Replacements in a designed minibinder against a Bacillales phage tail protein

The surface covered by the binder is a stretch of β-sheet on a phage tail protein from Bacillales, together with the loops that border it. The sequence used may be one domain of a longer protein. The binder is a minibinder of 75 residues, and its third and fourth helices make most of the contact.

Target sequence: MKETFLVKHAVGGRAFIDTGKHPVPYTWEQQGEQWLFSVQMDQPEQIAELLKWKDELNVFVFQEFENEPTRKLWFYVSGDGVQFTEDKGELTIVATSNITYIPDQFSAQ

Starting binder sequence: GVKEEMKRVLEKLEGAPKESRKKYLDQIGKIAKTYEEFFTEEQLNALIMLANAYKAGLSEKQFERQLRIAQKALQ

The two are predicted to dock like this:
Amino acid sequence: MKETFLVKHAVGGRAFIDTGKHPVPYTWEQQGEQWLFSVQMDQPEQIAELLKWKDELNVFVFQEFENEPTRKLWFYVSGDGVQFTEDKGELTIVATSNITYIPDQFSAQ
Amino acid sequence: GVKEEMKRVLEKLEGAPKESRKKYLDQIGKIAKTYEEFFTEEQLNALIMLANAYKAGLSEKQFERQLRIAQKALQ
Repeated sequence: MKETFLVKHAVGGRAFIDTGKHPVPYTWEQQGEQWLFSVQMDQPEQIAELLKWKDELNVFVFQEFENEPTRKLWFYVSGDGVQFTEDKGELTIVATSNITYIPDQFSAQ
Repeated sequence: GVKEEMKRVLEKLEGAPKESRKKYLDQIGKIAKTYEEFFTEEQLNALIMLANAYKAGLSEKQFERQLRIAQKALQ
């Protein structure tokens, strides 16, 4: 299984984090009804740009399998859940829900 | 055209009472599905996340955020 972690600007699609192109250490786990992401970042310009747009982020995890379709997880986040801890070099993101991509997502039924 | 029709339906959704939201989200889904090639991947992603925010019963704050993002993506 290969995993890619993405933090993108929701409007224009620009990637602030794309571990498929530029690996960075990260972890994520479910804690109760929330998901917590922790990312090691050390580039001030990248961090500042991500934080500038923190209210307009899409967070994705793509998991690729040899014999199964890629699992795509889309996470709902808000700027209130995005923090950078400078002395740890750590970006944290709290997601309150997620969906697995389904082709017929446009149906409200 | 198609993008302008989608913009108009999003405006109606923004002004709609909660009980009418399903009607406009169904219209949005039909337009996006029928005319998928007229939208970028980012525009479709924004519309998908908006529809799922409604379907999943997310907070009003989150629904309104997703609606704003979809409107901006279509500009």

On the target, Phe60, Trp74 and Tyr76 form an aromatic patch, with Lys8 and Lys72 close by. To one side lies a loop of small residues, Ala10 to Gly13. Elsewhere are the acidic residues Asp55, Glu56 and Asp80, the strand around Ser97 and Ile99, and Phe106 near the chain's end. In the starting design, binder Ile48 and Met49 lay against the aromatic patch, binder Glu42 paired with target Lys8, and binder Lys72 paired with target Glu56.

Both the structures and the effects on binding were calculated with a structure prediction model; nothing was measured, and whether any of these designs binds in reality is unknown. Each trial was compared with the current lead, the best design up to that point, which at the outset was the starting design.

Trial 1. Replacement N45D, set against the current lead, was predicted to bind better, and it became the new lead. Binder residue 45 sits in helix 3. As asparagine it rested against target Trp74; as aspartate it made only light contact with target Asn58, Phe60 and Trp74. Binder Arg65 gained a side-chain hydrogen bond to the backbone of target Val77. These contacts do not clearly explain the gain, though a negative charge near the target's lysines may have helped.

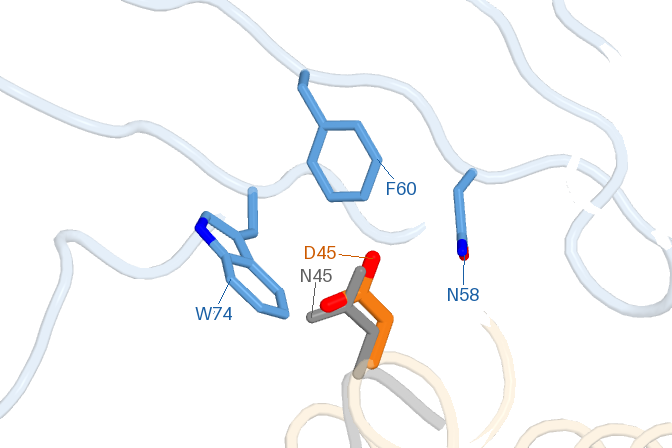
Close-up of N45D in the binder, with the old side chain in gray, the new one in orange and target residues Asn58, Phe60 and Trp74 in blue. The close-ups each come from a single predicted structure, whose polar contacts are dashed; the text follows the consensus of the predictions, so the two can differ.

Trial 2. Replacement R65F left the binder's predicted hold on the target much looser than in the current lead, which was kept. In helix 4, binder Arg65 had used its side chain to hydrogen-bond to the backbone of target Asp55 and Val77, and it also lay against target Ser78. For the phenylalanine variant the model gave no reliable placement, so its contacts cannot be described. A likely reason is polarity: phenylalanine's side chain cannot form the hydrogen bonds that arginine made.

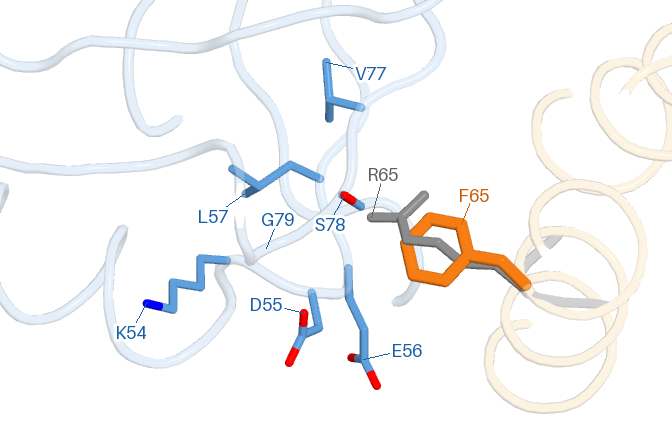
Close-up of R65F, laid onto the earlier design's pose, with target residues Asp55, Leu57, Val77 and Ser78 among those drawn.

Trial 3. Replacement E42N was tried, and binding to the target rose strongly, per the model; the variant became the current lead. In helix 3, binder Glu42 had formed a salt bridge with target Lys8 and touched target Gly13. Asn42 gave up the salt bridge, kept the glycine contact, and hydrogen-bonded through its side chain to the backbone of target Ala10 and Val11. Binder Asp45 now met target Phe60, and binder Ala56 touched target Tyr76 and made a backbone hydrogen bond to target Ser97. Contacts from binder Leu47 to target Phe106 and from binder Ile48 to target Gln105 were lost, as was binder Ala53's backbone hydrogen bond to target Tyr76. The short, polar amide probably suited the loop's exposed backbone better than a charged side chain did.

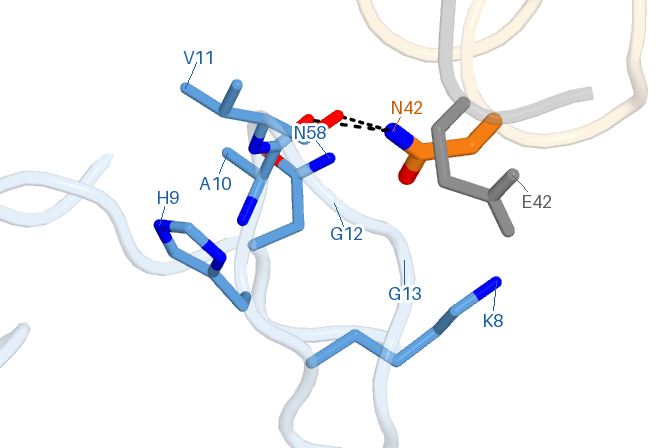
Close-up of E42N, with target residues Lys8, Ala10, Val11 and Gly13 among those drawn.

Trial 4. Predicted binding of the target by this binder after D45E + I69V deteriorated sharply, and the current lead stayed. Binder Asp45 had paired with target Lys72 and lain against target Phe60 and Trp74. Glu45 paired with target Lys8 instead and kept only the phenylalanine contact. In helix 4, Val69 still touched target Ala10, as Ile69 had. Binder Ala56 lost its backbone hydrogen bond to target Ser97. The longer acid may have reached past its better position, but the replacements came together and the loss cannot be assigned to either.

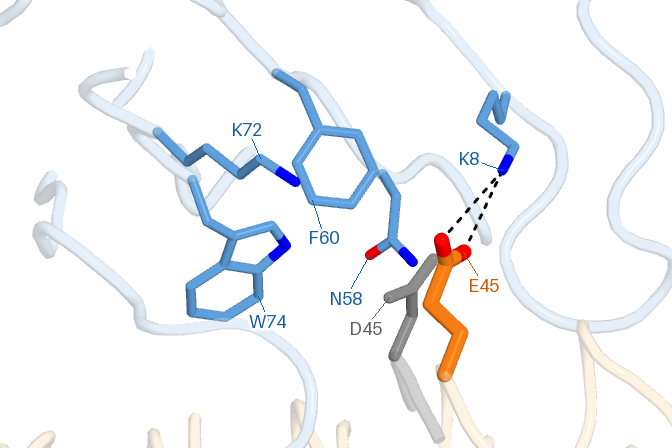
Close-up of D45E, with target residues Lys8, Phe60, Lys72 and Trp74 among those drawn.

Trial 5. The variant assessed here carried A73K, and its predicted binding was far weaker than that of the current lead, which was retained. Binder Ala73, near the end of helix 4, made only slight contact with target Ala10 and Val11. The model could not place the lysine variant dependably, so no new contacts can be given. A long, charged side chain probably fitted poorly where a very small one had sat beside small, nonpolar target residues.

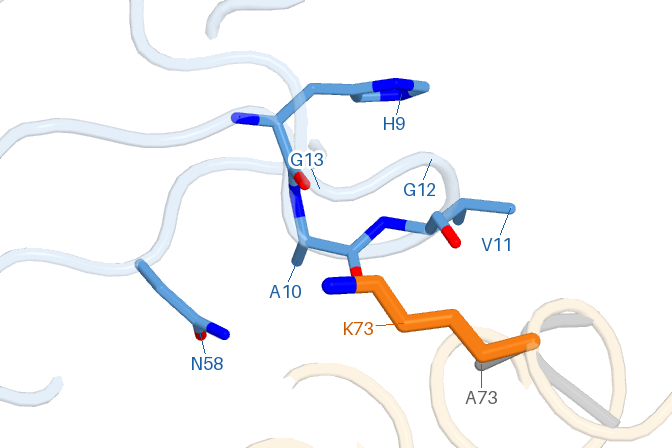
Close-up of A73K, laid onto the earlier design's pose, with target residues Ala10 and Val11 among those drawn.

Trial 6. Replacement A56N, set against the current lead, was predicted to bind worse, and it was not carried forward. Binder Ala56, in helix 3, had touched target Tyr76 and made a backbone hydrogen bond to target Ser97. Asn56 kept the tyrosine contact and lay against Ser97, but the backbone hydrogen bond was gone. The larger side chain may have been too bulky for this close approach.

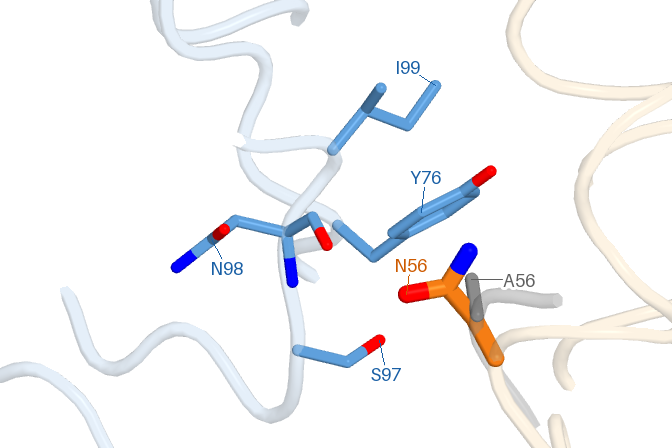
Close-up of A56N, with target residues Tyr76, Ser97, Asn98 and Ile99.

Trial 7. Replacements Q62Y + R65E left the binder's predicted hold on the target much looser than before, and the current lead stood. In helix 4, binder Gln62 had hydrogen-bonded to target Thr96; Tyr62 instead lay against target Tyr76, Ser78 and Thr96. Binder Arg65 had rested on target Ser78, whereas Glu65 found no lasting contact. Binder Ala53 gained contact and a backbone hydrogen bond with target Tyr76, while binder Ala56 lost its links to target Tyr76 and Ser97. Glutamate's negative charge near target Asp55 and Glu56 may have been unfavorable, but the pair does not show which replacement did the harm.

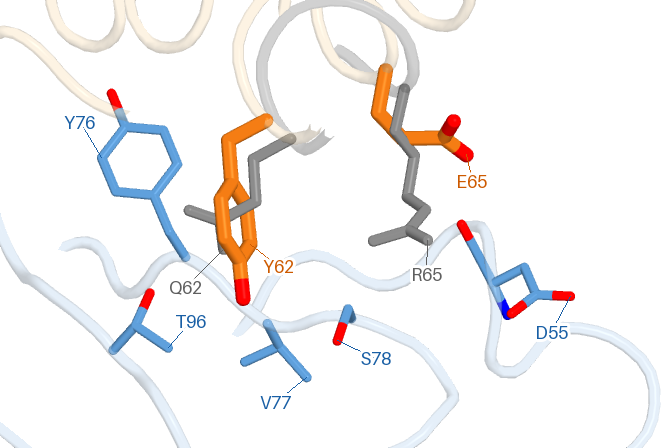
Close-up of Q62Y and R65E, with target residues Asp55, Tyr76, Val77, Ser78 and Thr96.

Trial 8. Replacement A73M was tried, and binding to the target dropped strongly, per the model, so the current lead remained. Met73 made firmer contact with target Val11 than Ala73 had. Yet binder Asn42 lost its hydrogen bonds to the backbone of target Ala10 and Val11 and its contact with target Gly13, turning to target Lys8 instead. Binder Arg65 gained a side-chain hydrogen bond to the backbone of target Leu57. The likeliest reason is size: the long side chain may have disturbed the neighboring fit of Asn42 against the loop.

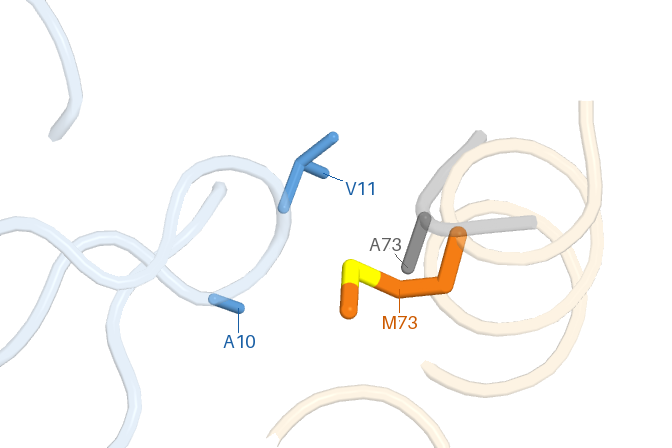
Close-up of A73M, with target residues Ala10 and Val11.

Trial 9. Predicted binding of the target after R65Y remained comparable, and the current lead was kept. Binder Arg65 had lain against target Ser78. Tyr65 touched target Asp55 and hydrogen-bonded through its side chain to the backbone of target Asp55 and Leu57. Binder Gln62 exchanged its hydrogen bond to target Thr96 for one to the backbone of target Val77, and also met target Tyr76. Tyrosine probably held level because, although uncharged, it can still form polar contacts here.

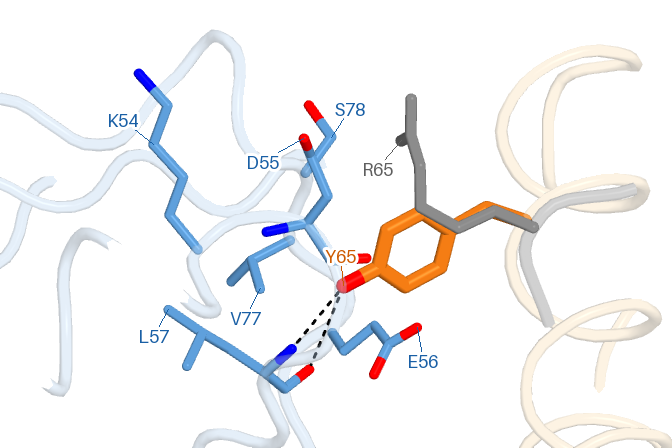
Close-up of R65Y, with target residues Asp55, Leu57, Val77 and Ser78 among those drawn.

Trial 10. The variant assessed here carried N42L, and its predicted binding was weaker than that of the current lead, which stayed in place. Leu42 spread over target Ala10, Val11, Gly12 and Gly13, but the hydrogen bonds from Asn42 to the backbone of Ala10 and Val11 were lost. Binder Arg65 gained a hydrogen bond to the backbone of target Leu57, and binder Gln66 lost its contact with target Tyr76. Leucine's nonpolar side chain cannot hydrogen-bond, and its added contact apparently did not make up for that.

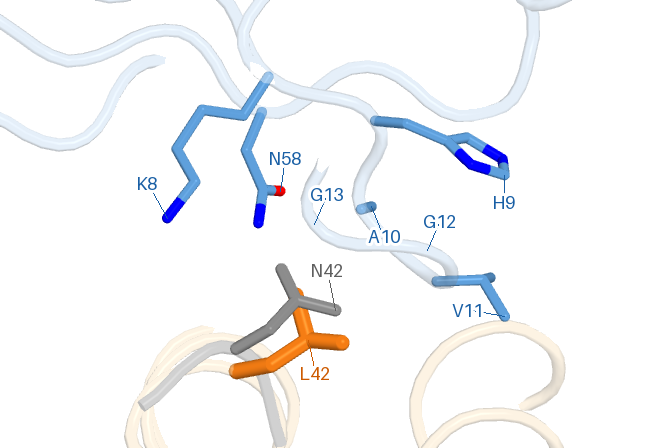
Close-up of N42L, with target residues Ala10, Val11, Gly12 and Gly13 among those drawn.

Trial 11. Replacement K72Y, set against the current lead, was predicted to bind worse, and it was set aside. The residue is the binder's Lys72, in helix 4, not the target's lysine of the same number. It had touched target Val11 and formed a salt bridge with target Glu56. Tyr72 kept the valine contact but not the salt bridge. Binder Met49 gained contact with target Asn58, and binder Arg65 lost target Ser78. Loss of the positive charge facing Glu56 is the probable reason.

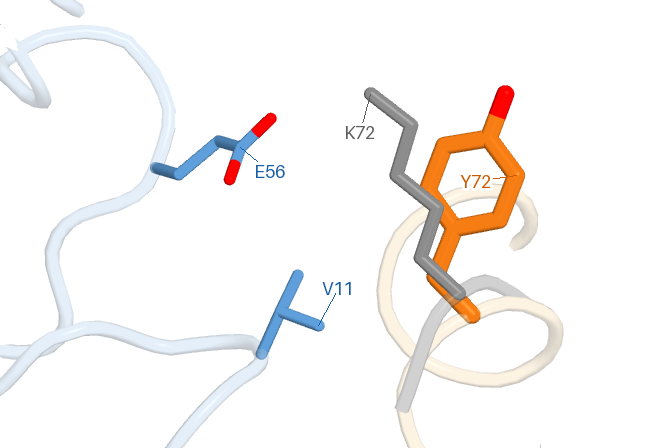
Close-up of K72Y in the binder, with target residues Val11 and Glu56.

Trial 12. Replacements D45E + A56L left the binder's predicted hold on the target much looser than in the current lead, which was unchanged. Glu45 paired with both target Lys8 and Lys72 and still met target Phe60 and Trp74. Leu56 kept the backbone hydrogen bond to target Ser97 and reached Ser97, Asn98 and Ile99, but left Tyr76. Binder Met49 lost its contact and backbone hydrogen bond to target Tyr76, and binder Gln62 lost its hydrogen bond to target Thr96. New contacts ran from binder Glu36 to target Phe106, from binder Lys55 to target Ile99 and from binder Gln62 to target Tyr76. The bulk of leucine may have pushed Met49 off the tyrosine, though this pair alone cannot settle it.

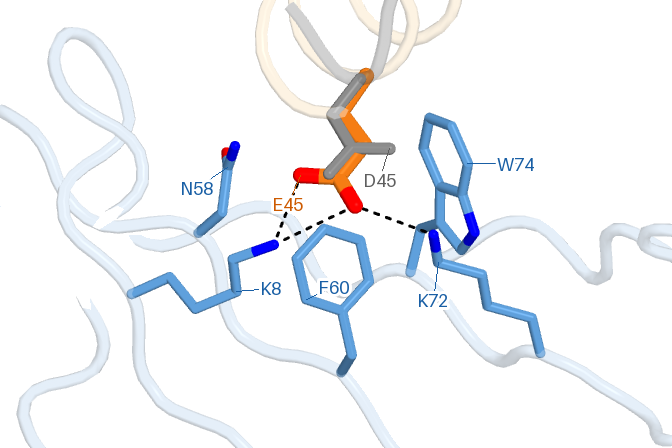
Close-up of D45E, with target residues Lys8, Phe60, Lys72 and Trp74 among those drawn.

Trial 13. Replacements D45N + I48N were tried, and binding to the target dropped strongly, per the model; the current lead held. The whole binder shifted on the surface. Asn45 hydrogen-bonded to target Tyr101, giving up target Phe60, Trp74 and Lys72. Binder Ile48 had lain against target Trp74; Asn48 instead met target Gln105 and Phe106 and hydrogen-bonded to the backbone of target Ile102, Pro103 and Gln105. Met49's backbone hydrogen bond to target Tyr76 was lost, and Asn42 moved its hydrogen bonding from target Ala10 toward Gly13. Putting a polar side chain where a nonpolar one had faced tryptophan may have contributed, but the two replacements were not separated.

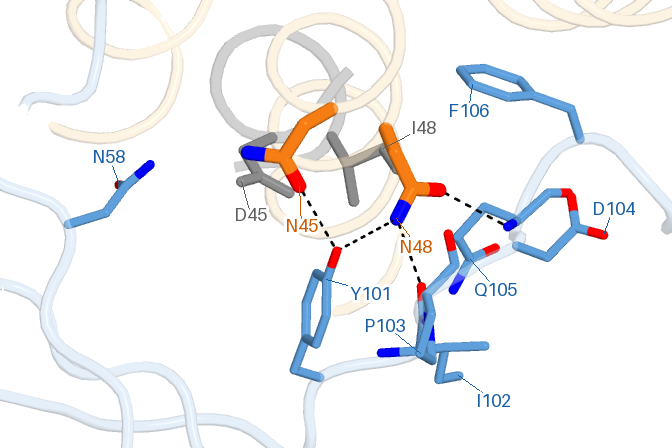
Close-up of D45N and I48N, with target residues Tyr101, Ile102, Pro103, Gln105 and Phe106 among those drawn.

Trial 14. Predicted binding of the target after R65K + A73Q deteriorated sharply, and the current lead was retained. Lys65 hydrogen-bonded to the backbone of target Asp55 and Val77, and Gln73 to the backbone of target Ala10 and Val11. Binder Asn42, however, lost its own hydrogen bonds to Ala10 and Val11 and its contact with target Gly13, meeting target Lys8 instead. Glutamine's longer side chain may have displaced Asn42 from the loop, but the share of each replacement was not resolved here.

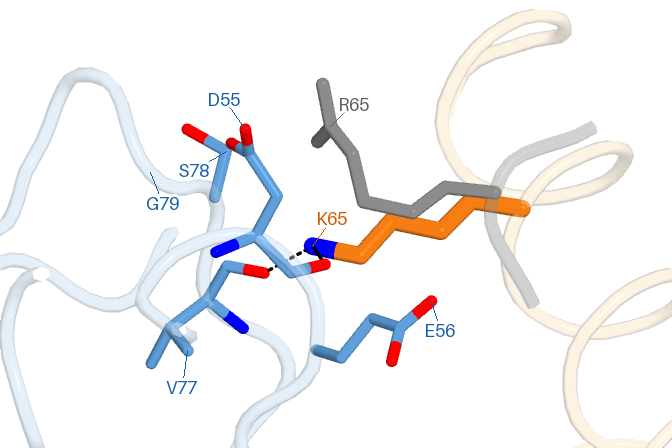
Close-up of R65K, with target residues Asp55, Glu56, Val77, Ser78 and Gly79.

Trial 15. The variant assessed here carried A56L alone, and its predicted binding was far weaker than that of the current lead, which stayed. As in the earlier pair with D45E, Leu56 kept the backbone hydrogen bond to target Ser97 and covered Ser97, Asn98 and Ile99, while binder Met49 lost its hold on target Tyr76. Binder Gln62 traded target Thr96 for Tyr76, and binder Arg65 hydrogen-bonded to Tyr76. A56L was thus enough by itself for a large predicted loss, probably because of its size.

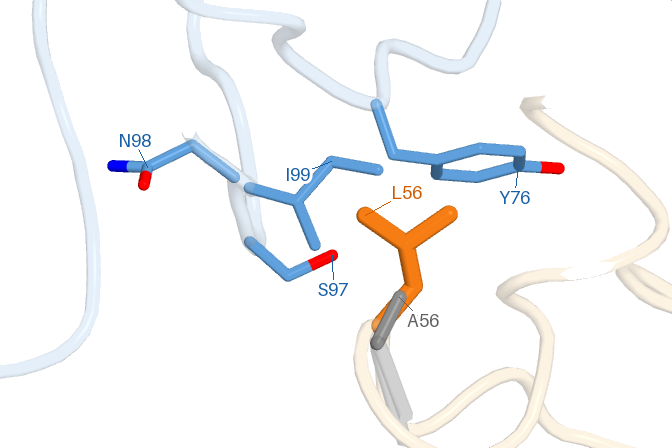
Close-up of A56L, with target residues Tyr76, Ser97, Asn98 and Ile99.

Trial 16. Replacement R65K, set against the current lead, was predicted to bind worse, and it was not adopted. Lys65 hydrogen-bonded to the backbone of target Asp55 but no longer lay against target Ser78. Binder Asp45 lost target Phe60, and binder Ala56 lost both target Tyr76 and its backbone hydrogen bond to target Ser97. Keeping the positive charge was evidently not sufficient; lysine's smaller polar group may have held this edge less well than arginine's.

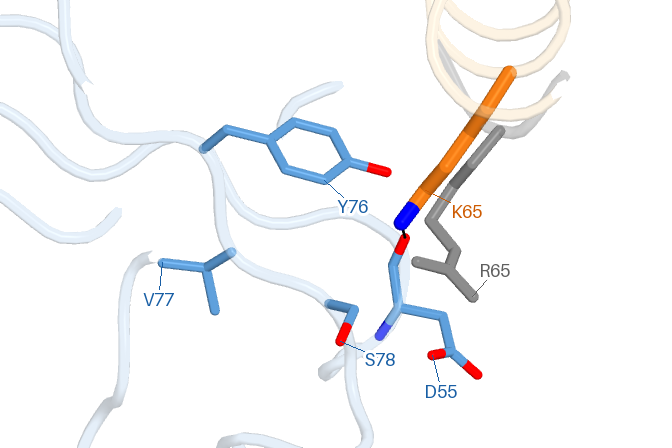
Close-up of R65K, with target residues Asp55, Tyr76, Val77 and Ser78.

Trial 17. Replacements D45H + M49F left the binder's predicted hold on the target about as it was, and the current lead was kept. His45 still met target Phe60 and Trp74 but lost the salt bridge with target Lys72. Phe49 kept Met49's contacts with target Trp74 and Tyr76 and its backbone hydrogen bond to Tyr76, and added target Asn58 and Phe60. Binder Arg65 lost target Ser78. The added aromatic contact may have offset the lost charge, but neither effect was isolated.

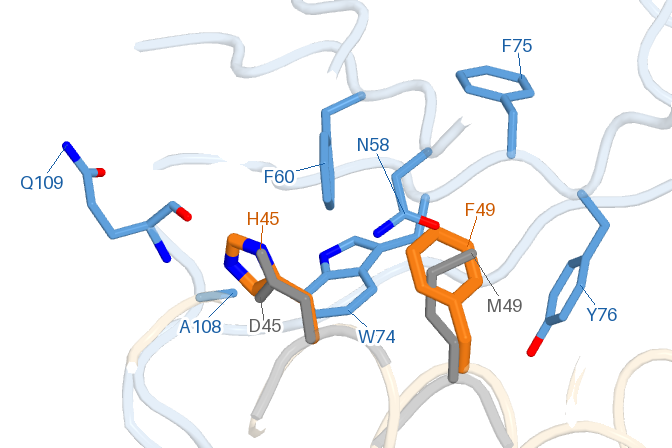
Close-up of D45H and M49F, with target residues Asn58, Phe60, Trp74 and Tyr76 among those drawn.

Trial 18. Replacements Q66E + A73V were tried, and binding to the target rose, per the model; the variant became the current lead. In helix 4, Glu66 kept Gln66's contact with target Tyr76. Val73 lay against target Val11, which Ala73 had only grazed. Binder Asn42 gained a hydrogen bond to target Lys8, and binder Asp45 a salt bridge with the same lysine. Valine, nonpolar and still compact, may have filled the space beside Val11 without crowding the loop, though the gain cannot be divided between the two replacements.

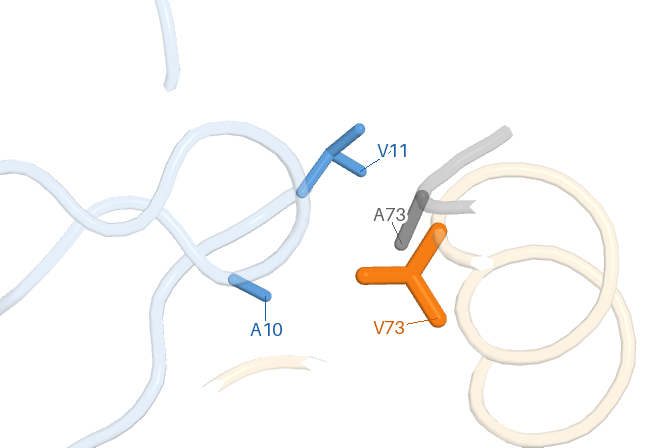
Close-up of A73V, with target residues Ala10 and Val11.

Trial 19. Predicted binding of the target after M49P deteriorated sharply, and the current lead stood. Met49 had lain against target Phe60, Trp74 and Tyr76. Pro49 kept the last two, along with the backbone hydrogen bond to Tyr76, but lost Phe60. Binder Asn42 lost its hydrogen bond to target Lys8, and binder Val73 its contact with target Val11. These losses look modest beside the outcome; proline's poor fit within a helix is a probable cause that the contacts do not show.

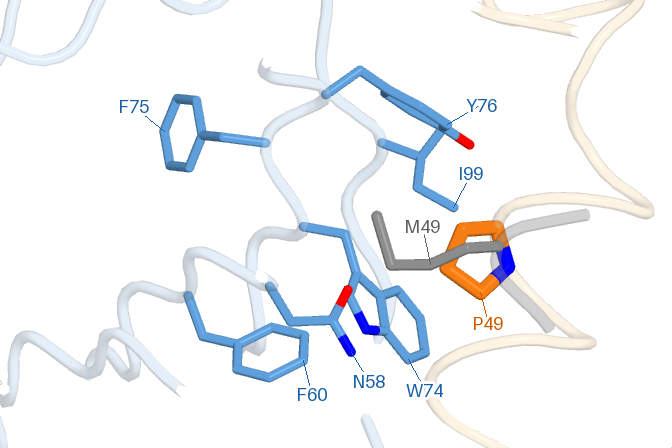
Close-up of M49P, with target residues Phe60, Trp74 and Tyr76 among those drawn.

The best design overall was the variant from trial 18, which carried N45D, E42N, Q66E and A73V. Its binding was predicted to be far stronger than that of the starting design, and the model was confident in its interface.

Final binder sequence: GVKEEMKRVLEKLEGAPKESRKKYLDQIGKIAKTYEEFFTENQLDALIMLANAYKAGLSEKQFERELRIAQKVLQ

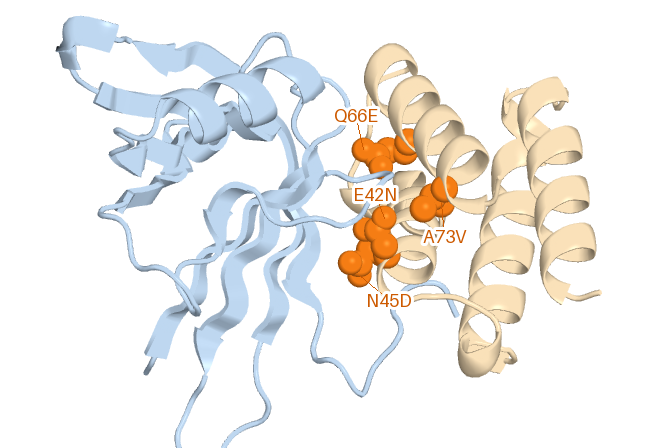
The whole final complex, with the target in pale blue, the binder in pale orange and the side chains that differ from the start as orange spheres.

What the predictions favor on this target is a compact, polar contact at the small-residue loop beside a nonpolar one on the aromatic patch. At binder position 42, asparagine reached the backbone of target Ala10 and Val11 and did better than either glutamate or leucine. Position 73, next to the same loop, favored a small side chain: lysine and methionine each cost much on their own, while valine appeared only in a successful pair with Q66E, whose own effect remains open.

Positions 48 and 49 carry the contact with target Trp74, with Met49 also covering Phe60 and Tyr76. Nonpolar side chains are favored there. Phenylalanine at 49 was tolerated alongside D45H, proline was strongly disfavored, and asparagine at 48 failed only in company with D45N. Position 56 should stay small, since both asparagine and leucine weakened predicted binding.

Charge matters at the edges. Aspartate at 45 improved on asparagine in the starting design and lies near target Lys8 and Lys72; glutamate there was tested only in losing pairs, so its own effect is uncertain. Lysine at binder position 72 suits target Glu56, and tyrosine was worse. Position 65 needs a side chain able to hydrogen-bond to the backbone around target Asp55 and Val77: arginine served well, tyrosine matched it, lysine was worse and phenylalanine much worse.

The things to avoid, on these predictions, are long side chains at position 73, bulk at position 56, and the loss of polar groups at positions 42 and 65. More contact was not a reliable guide: leucine at 42 and at 56 each touched more of the target nearby, and each was predicted to bind less well.